The target is the bacterial small ribosomal subunit protein bS16.

Target sequence: MVKIRLKRMGSKFRPVYKIVAADARAPRDGKIIEALGHYNPKTKELVLNKELVSKWLSLGAKPTDTVTSLLKKQK

Starting antibody Fv, with VH and VL each numbered sequentially: VH: QVQLVQSGAEVRKPGASVTVSCKTSGYTFLTYNIVWVRQAPGQGLEWMGVILTRSDFPYFAQKFKGRVTLTRDTSTSTVFMELSSLRSDDTAIYYCARDYTGSSGGKSKFKIDFWGQGTLVTVSS VL: DIVMTQSPLSLPVTPGEAASISCRSSQSLLLFFGLILLDWYLQKPGQSPQLLIYLVSNRFTGVPHRFSGSGSGTEFTLKISRVEAEDVGVYYCMQKYKGHTFGQGTKVEIK

In silico complex, binder last:
Amino acid sequence: MVKIRLKRMGSKFRPVYKIVAADARAPRDGKIIEALGHYNPKTKELVLNKELVSKWLSLGAKPTDTVTSLLKKQK
Amino acid sequence: QVQLVQSGAEVRKPGASVTVSCKTSGYTFLTYNIVWVRQAPGQGLEWMGVILTRSDFPYFAQKFKGRVTLTRDTSTSTVFMELSSLRSDDTAIYYCARDYTGSSGGKSKFKIDFWGQGTLVTVSS
Amino acid sequence: DIVMTQSPLSLPVTPGEAASISCRSSQSLLLFFGLILLDWYLQKPGQSPQLLIYLVSNRFTGVPHRFSGSGSGTEFTLKISRVEAEDVGVYYCMQKYKGHTFGQGTKVEIK
């Protein structure tokens, strides 16, 4: 099973996230399958590779609730 | 020229396994995933699964989970589909096809454009 | 699982006449970002399937303009404005929204 989730990056005081496809059985800090974008919660900047996200969703990847909320903001 | 060339016809008894190869040429192997579709005699098309060639990660239709194995060999640009515990209703033509990974490009990149010639697998007692 | 239902399943036509094939999905195929992942394929007698239309209405390279696709939500249509003898075969719609599901096929033949 593959999830689409946030992976924390950056410093402990200025976290920035990658949006990633990862095996649900892998550790949260483990290897990712593919990077799909990034998100800065402070600036609200959200960058997505929409084609790649769409491909993963079509294969049955499950976004977390947080990622689902971010995807709904994109038009 | 883009080509997907499949291995030849196979005959198996129930309970056996079969492997079908799909050798690709004419494009960069890791820019496309490989989809597997089968067609029983006189029937329609049925999706079996896909292998993500860049990550070596397979997805399967629920019907085939546990019986299908998808692997790839990047050095030969070849994908292998193994179907185990064969039954007579697995008699079908098996096709491979390529699907763009979506790593770049626009809407024109969402297509399954080139198909192999098909491999007949016959399962009979 | 998303079920794709085609109509009609058999379509005898006279060359030069128009043909219309419908495909209905059991749920909306509208993905995030406005994409509708629905394709049409033709399988000519004795051949592998070939792509005709992707993303509802985009003709694949080399597909004649007599083929057109349309639709939204759960209802999709393939039209052939003037059927030619080379158009015989079985037409399939396919959704790529969640997994992949083909319709049952529509056999087009010359009567």
């Amino acid at each position: 099973m593959v999830k689409i989730r946030l992976k924390r990056m950056g410093s402990k005081f200025r976290p920035v996230y990658k949006i990633v496809a990862a095996d649900a059985r892998a550790p949260r800090d483990g290897k990712i399958i593919e990077a799909l974008g990034h998100y800065n919660p402070k600036t609200k900047e959200l960058v997505l590779n929409k084609e790649l996200v769409s491909k993963w969703l079509s294969l049955g990847a499950k976004p977390t609730d947080t990622v689902t909320s971010l995807l709904k903001k994109q038009k | 020229q883009v080509q997907l060339v499949q291995s030849g016809a196979e005959v198996r008894k129930p309970g056996a396994s079969v492997t079908v190869s799909c050798k690709t040429s004419g494009y960069t192997f890791l820019t496309y995933n490989i989809v597997w579709v089968r067609q029983a005699p006189g029937q329609g098309l049925e999706w079996m699964g896909v292998i993500l060639t860049r990550s070596d990660f397979p997805y399967f239709a629920q019907k085939f989970k546990g019986r299908v194995t998808l692997t790839r060999d990047t050095s030969t640009s070849t994908v292998f589909m193994e179907l185990s515990s064969l039954r007579s209703d697995d008699t079908a033509i098996y096709y491979c096809a390529r699907d763009y990974t979506g790593s770049s490009g626009g809407k024109s990149k969402f297509k399954i454009d080139f198909w192999g010639q098909g491999t007949l697998v016959t399962v009979s007692s | 699982d998303i079920v794709m239902t085609q109509s009609p399943l058999s379509l005898p036509v006279t060359p030069g006449e128009a043909a219309s094939i419908s495909c209905r999905s059991s749920q909306s195929l509208l993905l995030f970002f406005g994409l509708i992942l629905l394709d049409w394929y033709l399988q000519k007698p004795g051949q592998s399937p070939q792509l005709l239309i992707y993303l509802v209405s985009n003709r694949f390279t080399g597909v004649p303009h007599r083929f057109s696709g349309s639709g939204s939500g759960t209802e999709f249509t393939l039209k052939i404005s003037r059927v030619e003898a080379e158009d015989v075969g079985v037409y399939y719609c396919m959704q790529k929204y969640k997994g992949h599901t083909f319709g049952q096929g529509t056999k087009v033949e010359i009567k």

Every structure and every change in binding described here is a prediction, not a measurement.

We begin with VH F57Y in CDR-H2, where the phenylalanine rests against target V2 and I33. The substitution is predicted to be tolerated, with no real change in binding. Tyrosine meets the same residues, so the ring probably does the work and the hydroxyl adds little. The starting Fv remains our working design.

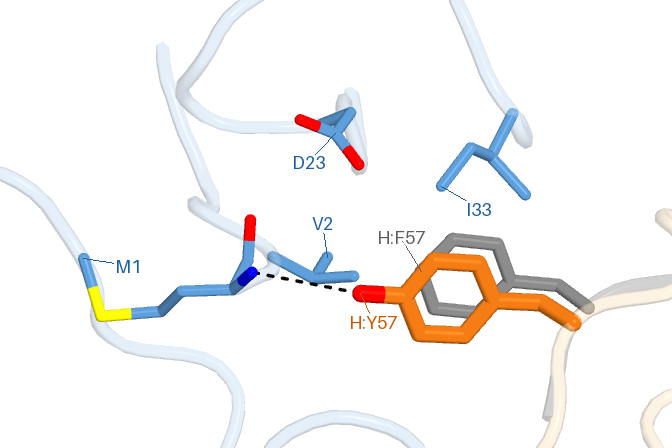
VH F57Y near target V2 and I33, with the old side chain in gray, the new one in orange and target residues in blue. Here and below, any dashes link polar atoms that lie close in one sampled model; the text counts only contacts that most of the models share.

Next is VH D99G in CDR-H3, where the aspartate forms a salt bridge with target K55. This is predicted to diminish binding, and we keep the aspartate. The model cannot place the mutant reliably. Glycine gives up the charge pair and may also loosen the loop.

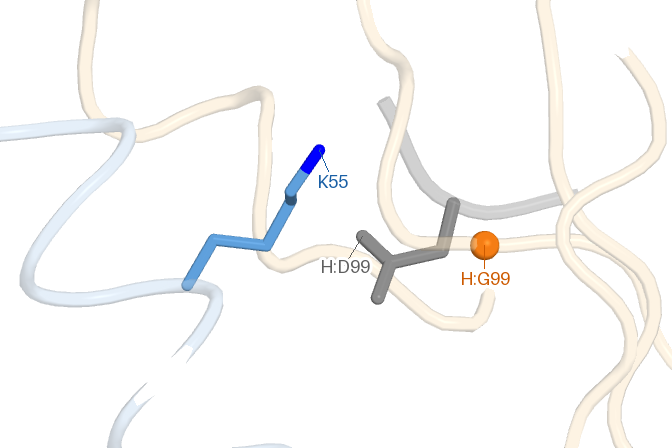
VH D99G beside target K55.

Further along that loop, VH T101V replaces a threonine that only grazes target L52 and K55. The mutant is far more likely to bind, by the model, and becomes the working design. Valine packs against target E51 and K55, and VH L52 also reaches K55, although VL L31 lets go of target L57. Exchanging a hydroxyl for a methyl probably suits the nonpolar stems of these charged side chains.

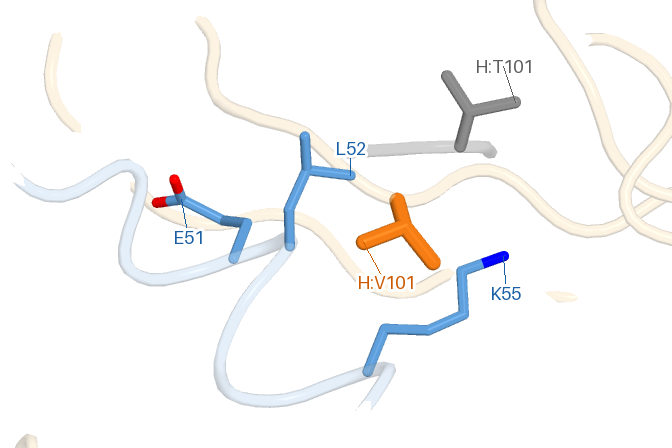
VH T101V with target E51, L52 and K55, the old binder overlaid on the new pose.

Now we combine VH N33D, L52Y and S108H. VH N33 brushes target K55, VH L52 lies against target K55, W56 and L59, and VH S108 hydrogen-bonds to target E51. Together they are predicted to be damaging, and we drop them. The aspartate gains a salt bridge to K55 and the histidine keeps the bond to E51, but the tyrosine shifts to target I33 and E34. Losing the leucine's hydrophobic packing may outweigh the polar gains.

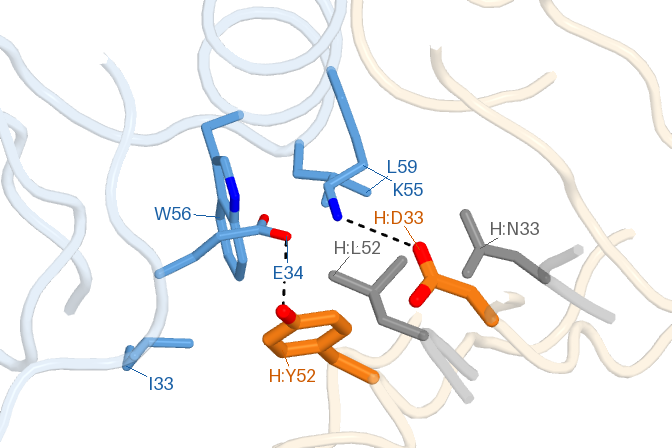
VH L52Y and N33D among target I33, E34, K55, W56 and L59.

The next mutant carries VH S55F, F57S and G102H. VH S55 and G102 lightly touch target I33 and E51, respectively, while VH F57 covers target V2, I33 and W56. Predicted binding falls sharply, so the working design stands. No dependable pose emerges. Taking the ring off that hydrophobic patch is a plausible cause, though the other substitutions could contribute.

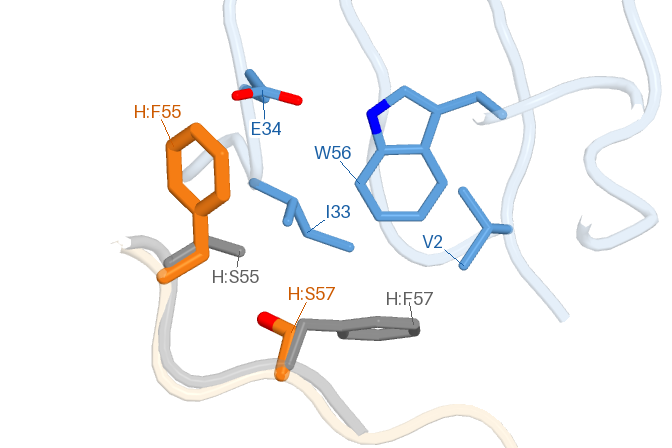
VH S55F and F57S near target V2, I33, E34 and W56, the mutant overlaid on the earlier pose.

In CDR-L3, VL Y97P replaces a tyrosine at the fringe of target L57 and S58. The model makes this mutant much less likely to bind, and it is set aside. Proline still grazes S58, but VL K96 loses its backbone hydrogen bond there, VL L31 leaves target S54, and VH L52 leaves target K55. Proline's rigid backbone may reshape the loop and disturb its neighbors.

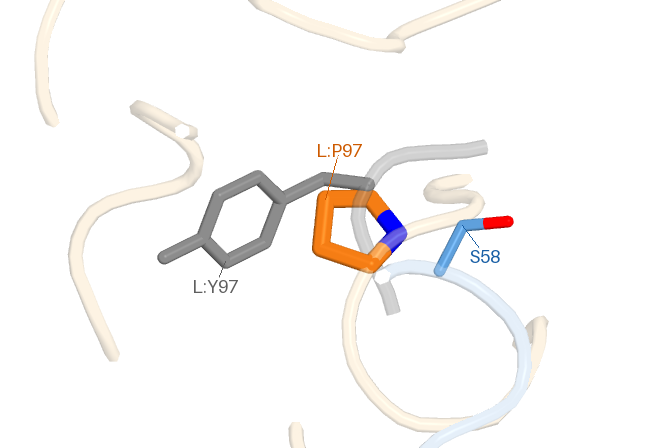
VL Y97P beside target S58.

Back in CDR-H2, VH Y59W enlarges a ring that sits on target L59. The predicted effect is neutral, and tyrosine stays. Tryptophan keeps the packing and adds a hydrogen bond to that leucine's backbone, while VH V50 loses its contact with it. Gain and loss may simply cancel.

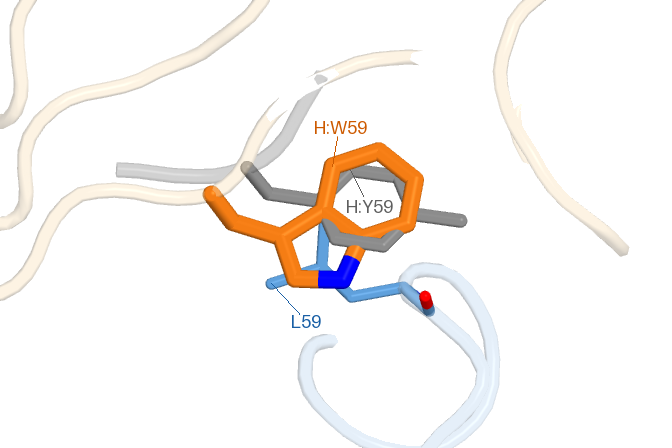
VH Y59W against target L59.

Consider VH G102L with VL L31N and F32D. The glycine skims target E51, VL L31 rests on target S54, and VL F32 packs against target L57, L71 and K72. This set is predicted to be severely damaging and is not kept. The new leucine just reaches target E34 and the asparagine hydrogen-bonds to S54, but the aspartate only grazes target K75. VH V101 also slips off E51. Putting a small charged group on a largely hydrophobic patch is a likely cost.

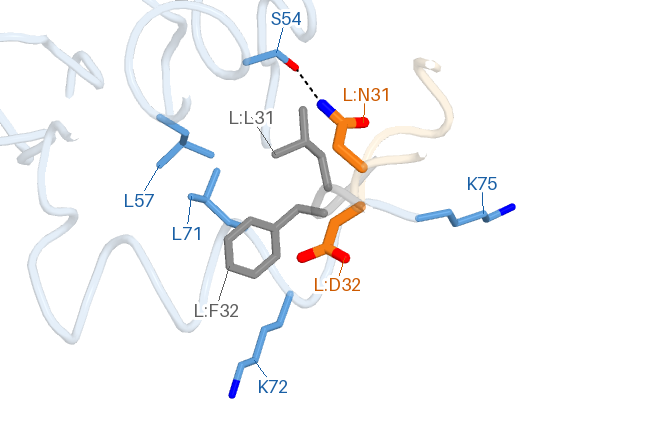
VL F32D and L31N with target S54, L57, L71, K72 and K75.

Then come VH V101D, VH S108E and VL K96N. VH V101 packs on target E51 and K55, VH S108 bonds to E51, and VL K96 makes a backbone hydrogen bond with target S58. They are predicted to diminish binding greatly, and we discard them. The pose is uncertain, but the new carboxylates would both lie near E51 and could repel it.

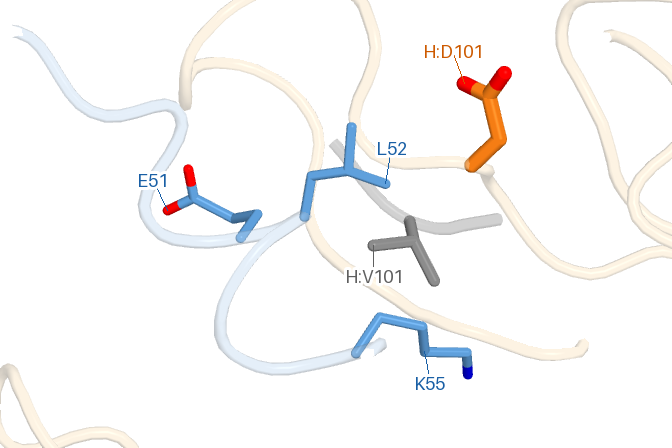
VH V101D near target E51, L52 and K55.

We turn to VH S55Q, VH S103R and VL F32Y. The serines make glancing contact with target I33 and E51, respectively, and the phenylalanine lies on target L57, L71 and K72. The combination is predicted to boost binding and becomes the working design. Glutamine packs on I33 and hydrogen-bonds to target E34. Arginine forms a salt bridge with E51, despite the like charge of target K50 nearby, and tyrosine holds L57 and L71. The longer polar side chains seem to reach partners that serine could not, though we cannot apportion the credit.

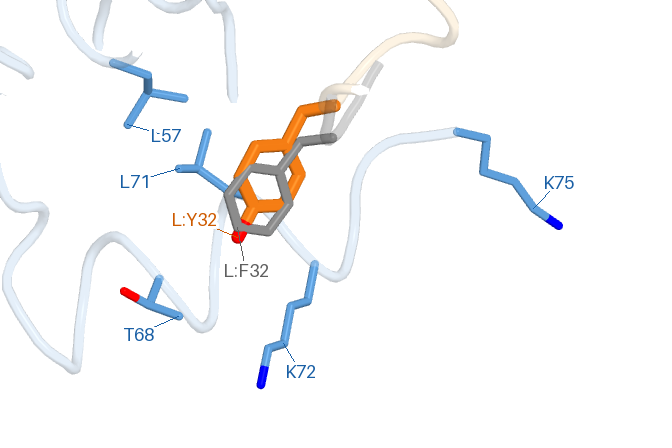
VL F32Y with target L57, T68, L71, K72 and K75.

On this background we try VH V50A, VH Y59W and VL Y32W. VH V50 and Y59 both pack on target L59, the tyrosine now also bonding to its backbone, while VL Y32 covers target L57 and L71. By the model, the mutant is less likely to bind, so we pass over it. Both tryptophans preserve the old contacts, and VL W32 adds target K72. Alanine, however, falls short of L59, and VH L52 leaves target K55. Since VH Y59W alone was neutral earlier, suspicion falls on the other substitutions.

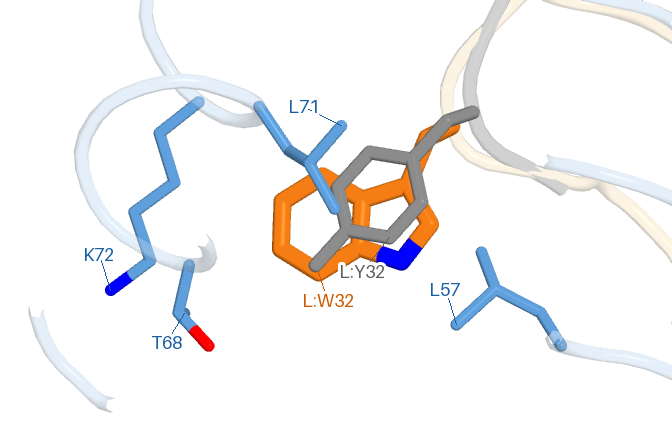
VL Y32W with target L57, T68, L71 and K72.

VH R103Y, VH S108V and VL L31E come next. The arginine and serine make their salt bridge and hydrogen bond with target E51, and the leucine touches target S54. A steep drop in binding is predicted, and the working design is unchanged. The model finds no convincing pose. Tyrosine cannot supply the charge, nor valine the hydrogen bond, which may leave E51 poorly partnered.

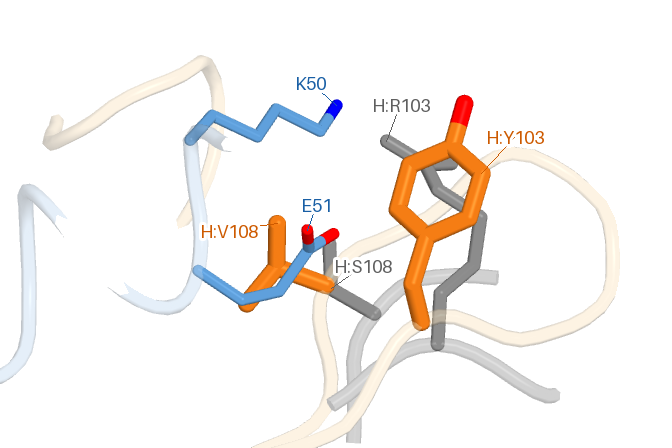
VH R103Y and S108V near target K50 and E51, the mutant overlaid on the earlier pose.

Now take VH N33Y, L52F and G102L. The asparagine and glycine sit at the margins of target K55 and E51, respectively, and VH L52 contacts target K55, W56 and L59. The prediction is for heavy damage to binding, and none is retained. Tyrosine packs on K55, phenylalanine keeps W56 and L59, and the new leucine finds no steady partner. Although VH D99 regains a salt bridge to K55, VH V101 loses both E51 and K55. The added bulk may crowd out that valine.

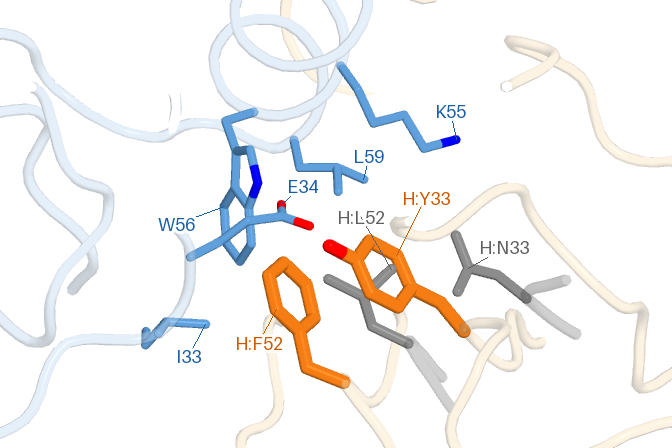
VH L52F and N33Y among target I33, E34, K55, W56 and L59.

Within CDR-H3, we try VH V101I, R103W and S108L. All the original residues contact target E51, and the valine also meets target K55. This mutant is far less likely to bind, by the model, and we leave it behind. With no reliable pose, we can only infer that larger hydrophobic groups crowd E51 while depriving it of polar partners.

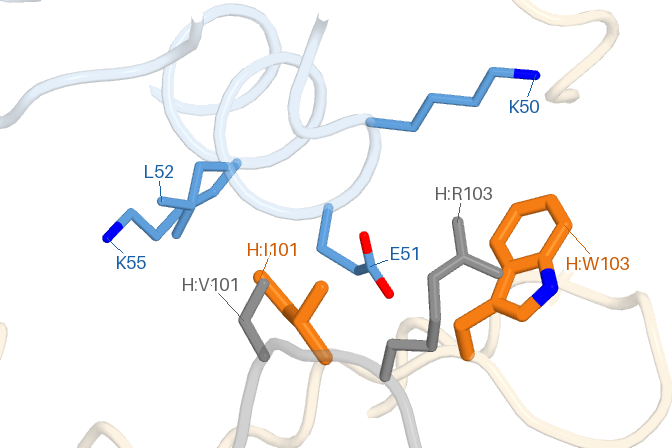
VH R103W and V101I near target K50, E51, L52 and K55.

Another mutant joins VH S108R to VL Y32T and L35S. VH S108 bonds to target E51, VL Y32 lies on target L57 and L71, and VL L35 brushes target K50 and S54. These are predicted to diminish binding markedly and are dropped. The placement is again uncertain. Arginine could in principle pair with E51, but shrinking the CDR-L1 side chains probably sacrifices hydrophobic packing.

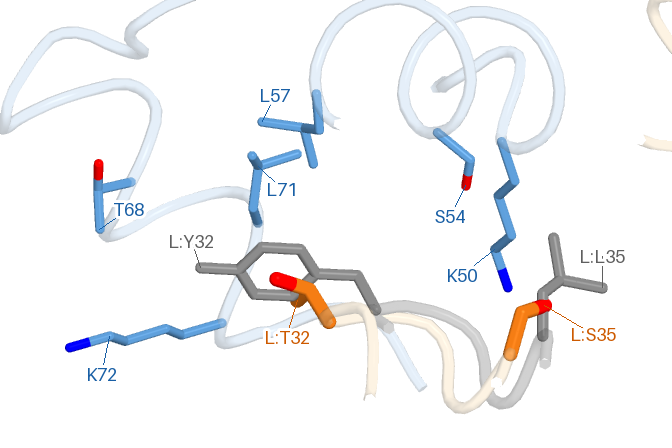
VL Y32T and L35S with target K50, S54, L57, T68, L71 and K72.

Here we combine VH F57Y with VL L31N and F60D. VH F57 covers target V2, I33 and W56, VL L31 touches target S54, and VL F60 in CDR-L2 has no stable target contact. The set is predicted to be advantageous and becomes the working design. Tyrosine keeps the ring's contacts, asparagine hydrogen-bonds to S54, and VL Y32 reaches target K72. The aspartate stays clear of the target, so contacts cannot explain any part it plays. The new hydrogen bond may help, but VL L31N also appeared in a mutant that fared poorly, and it was never tested alone.

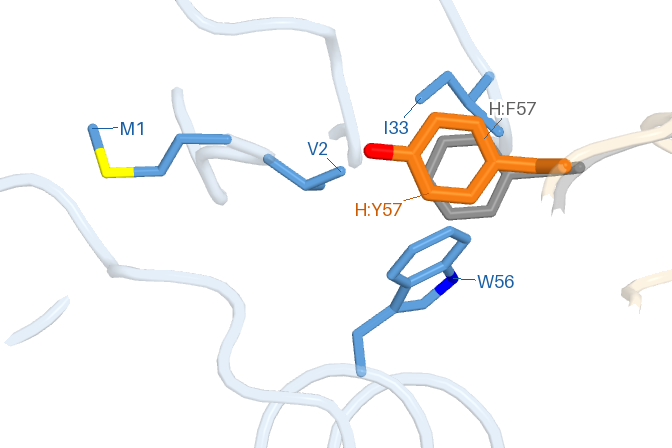
VH F57Y with target M1, V2, I33 and W56.

We move to VH L52I, VH S108Y and VL L37S. VH L52 packs on target W56 and L59, VH S108 bonds to target E51, and VL L37 skirts target S54. The model predicts diminished binding, so we keep the working design. Isoleucine holds only W56, tyrosine touches E51 without the hydrogen bond, and serine loses contact. VH Q55 also gives up its bond to target E34. These losses probably add up, even though VH W47 now reaches L59.

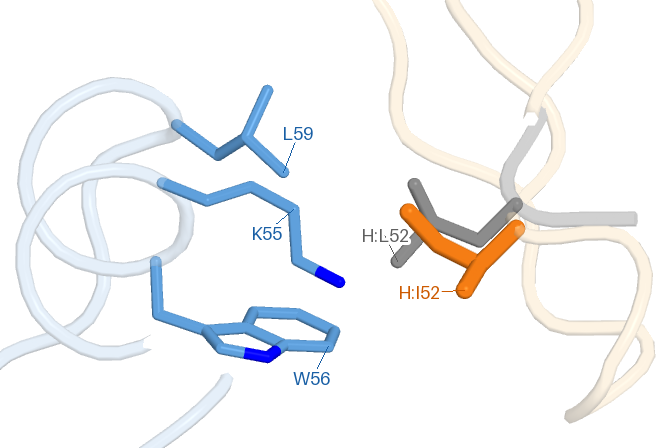
VH L52I beside target K55, W56 and L59.

In VH F110Y with VL G34E and K96L, the original phenylalanine packs on target E51 and S54, while the glycine and lysine graze target K75 and S58, respectively. The mutant is predicted to be less likely to bind and is not adopted. Tyrosine moves to target K55 and hydrogen-bonds to S58, glutamate finds no partner, and leucine still only brushes S58. VL Y32 loses target K72. The new bond may not repay the lost packing.

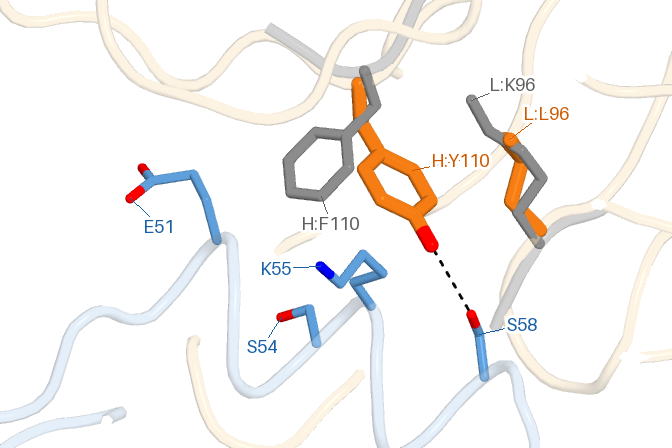
VH F110Y and VL K96L with target E51, S54, K55 and S58.

The best design overall therefore carries VH S55Q, F57Y, T101V and S103R with VL L31N, F32Y and F60D. It has a confidently modelled interface and is predicted to bind far better than the starting Fv.

Final sequence: VH: QVQLVQSGAEVRKPGASVTVSCKTSGYTFLTYNIVWVRQAPGQGLEWMGVILTRQDYPYFAQKFKGRVTLTRDTSTSTVFMELSSLRSDDTAIYYCARDYVGRSGGKSKFKIDFWGQGTLVTVSS VL: DIVMTQSPLSLPVTPGEAASISCRSSQSLLNYFGLILLDWYLQKPGQSPQLLIYLVSNRDTGVPHRFSGSGSGTEFTLKISRVEAEDVGVYYCMQKYKGHTFGQGTKVEIK

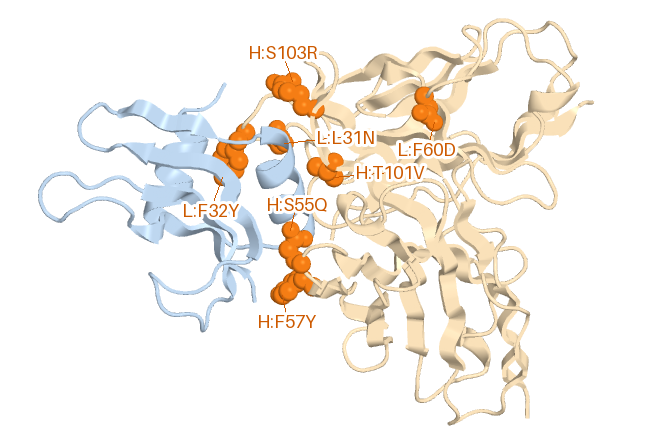
The final complex, with the target in pale blue, the binder in pale orange and side chains that differ from the start as orange spheres.

So what does this target want? The predictions favor hydrophobic packing around the helix that runs from target K50 to L59, with well-placed polar partners. Valine at VH 101, against target E51 and K55, is the clearest single gain. Target E51 also takes arginine at VH 103, a small hydrogen-bonding serine at VH 108 and packing from VH F110. Glutamine at VH 55 suits target E34, asparagine at VL 31 suits target S54, and VL G99 bonds backbone to backbone with target S58.

For the hydrophobic surfaces, the model favors VH V50, VH L52 and an aromatic ring at VH 59 around target W56 and L59, and a ring at VH 57 over target V2 and I33. It also favors a ring at VL 32 on target L57 and L71, with VL F33 alongside on target L48, V53 and L71.

The predictions argue against proline at VL 97 and glycine at VH 99. More tentatively, because these substitutions came in groups, they discourage acidic or bulky hydrophobic residues around target E51, replacing VH L52, and trading the rings at VH 57 or VL 32 for small polar side chains.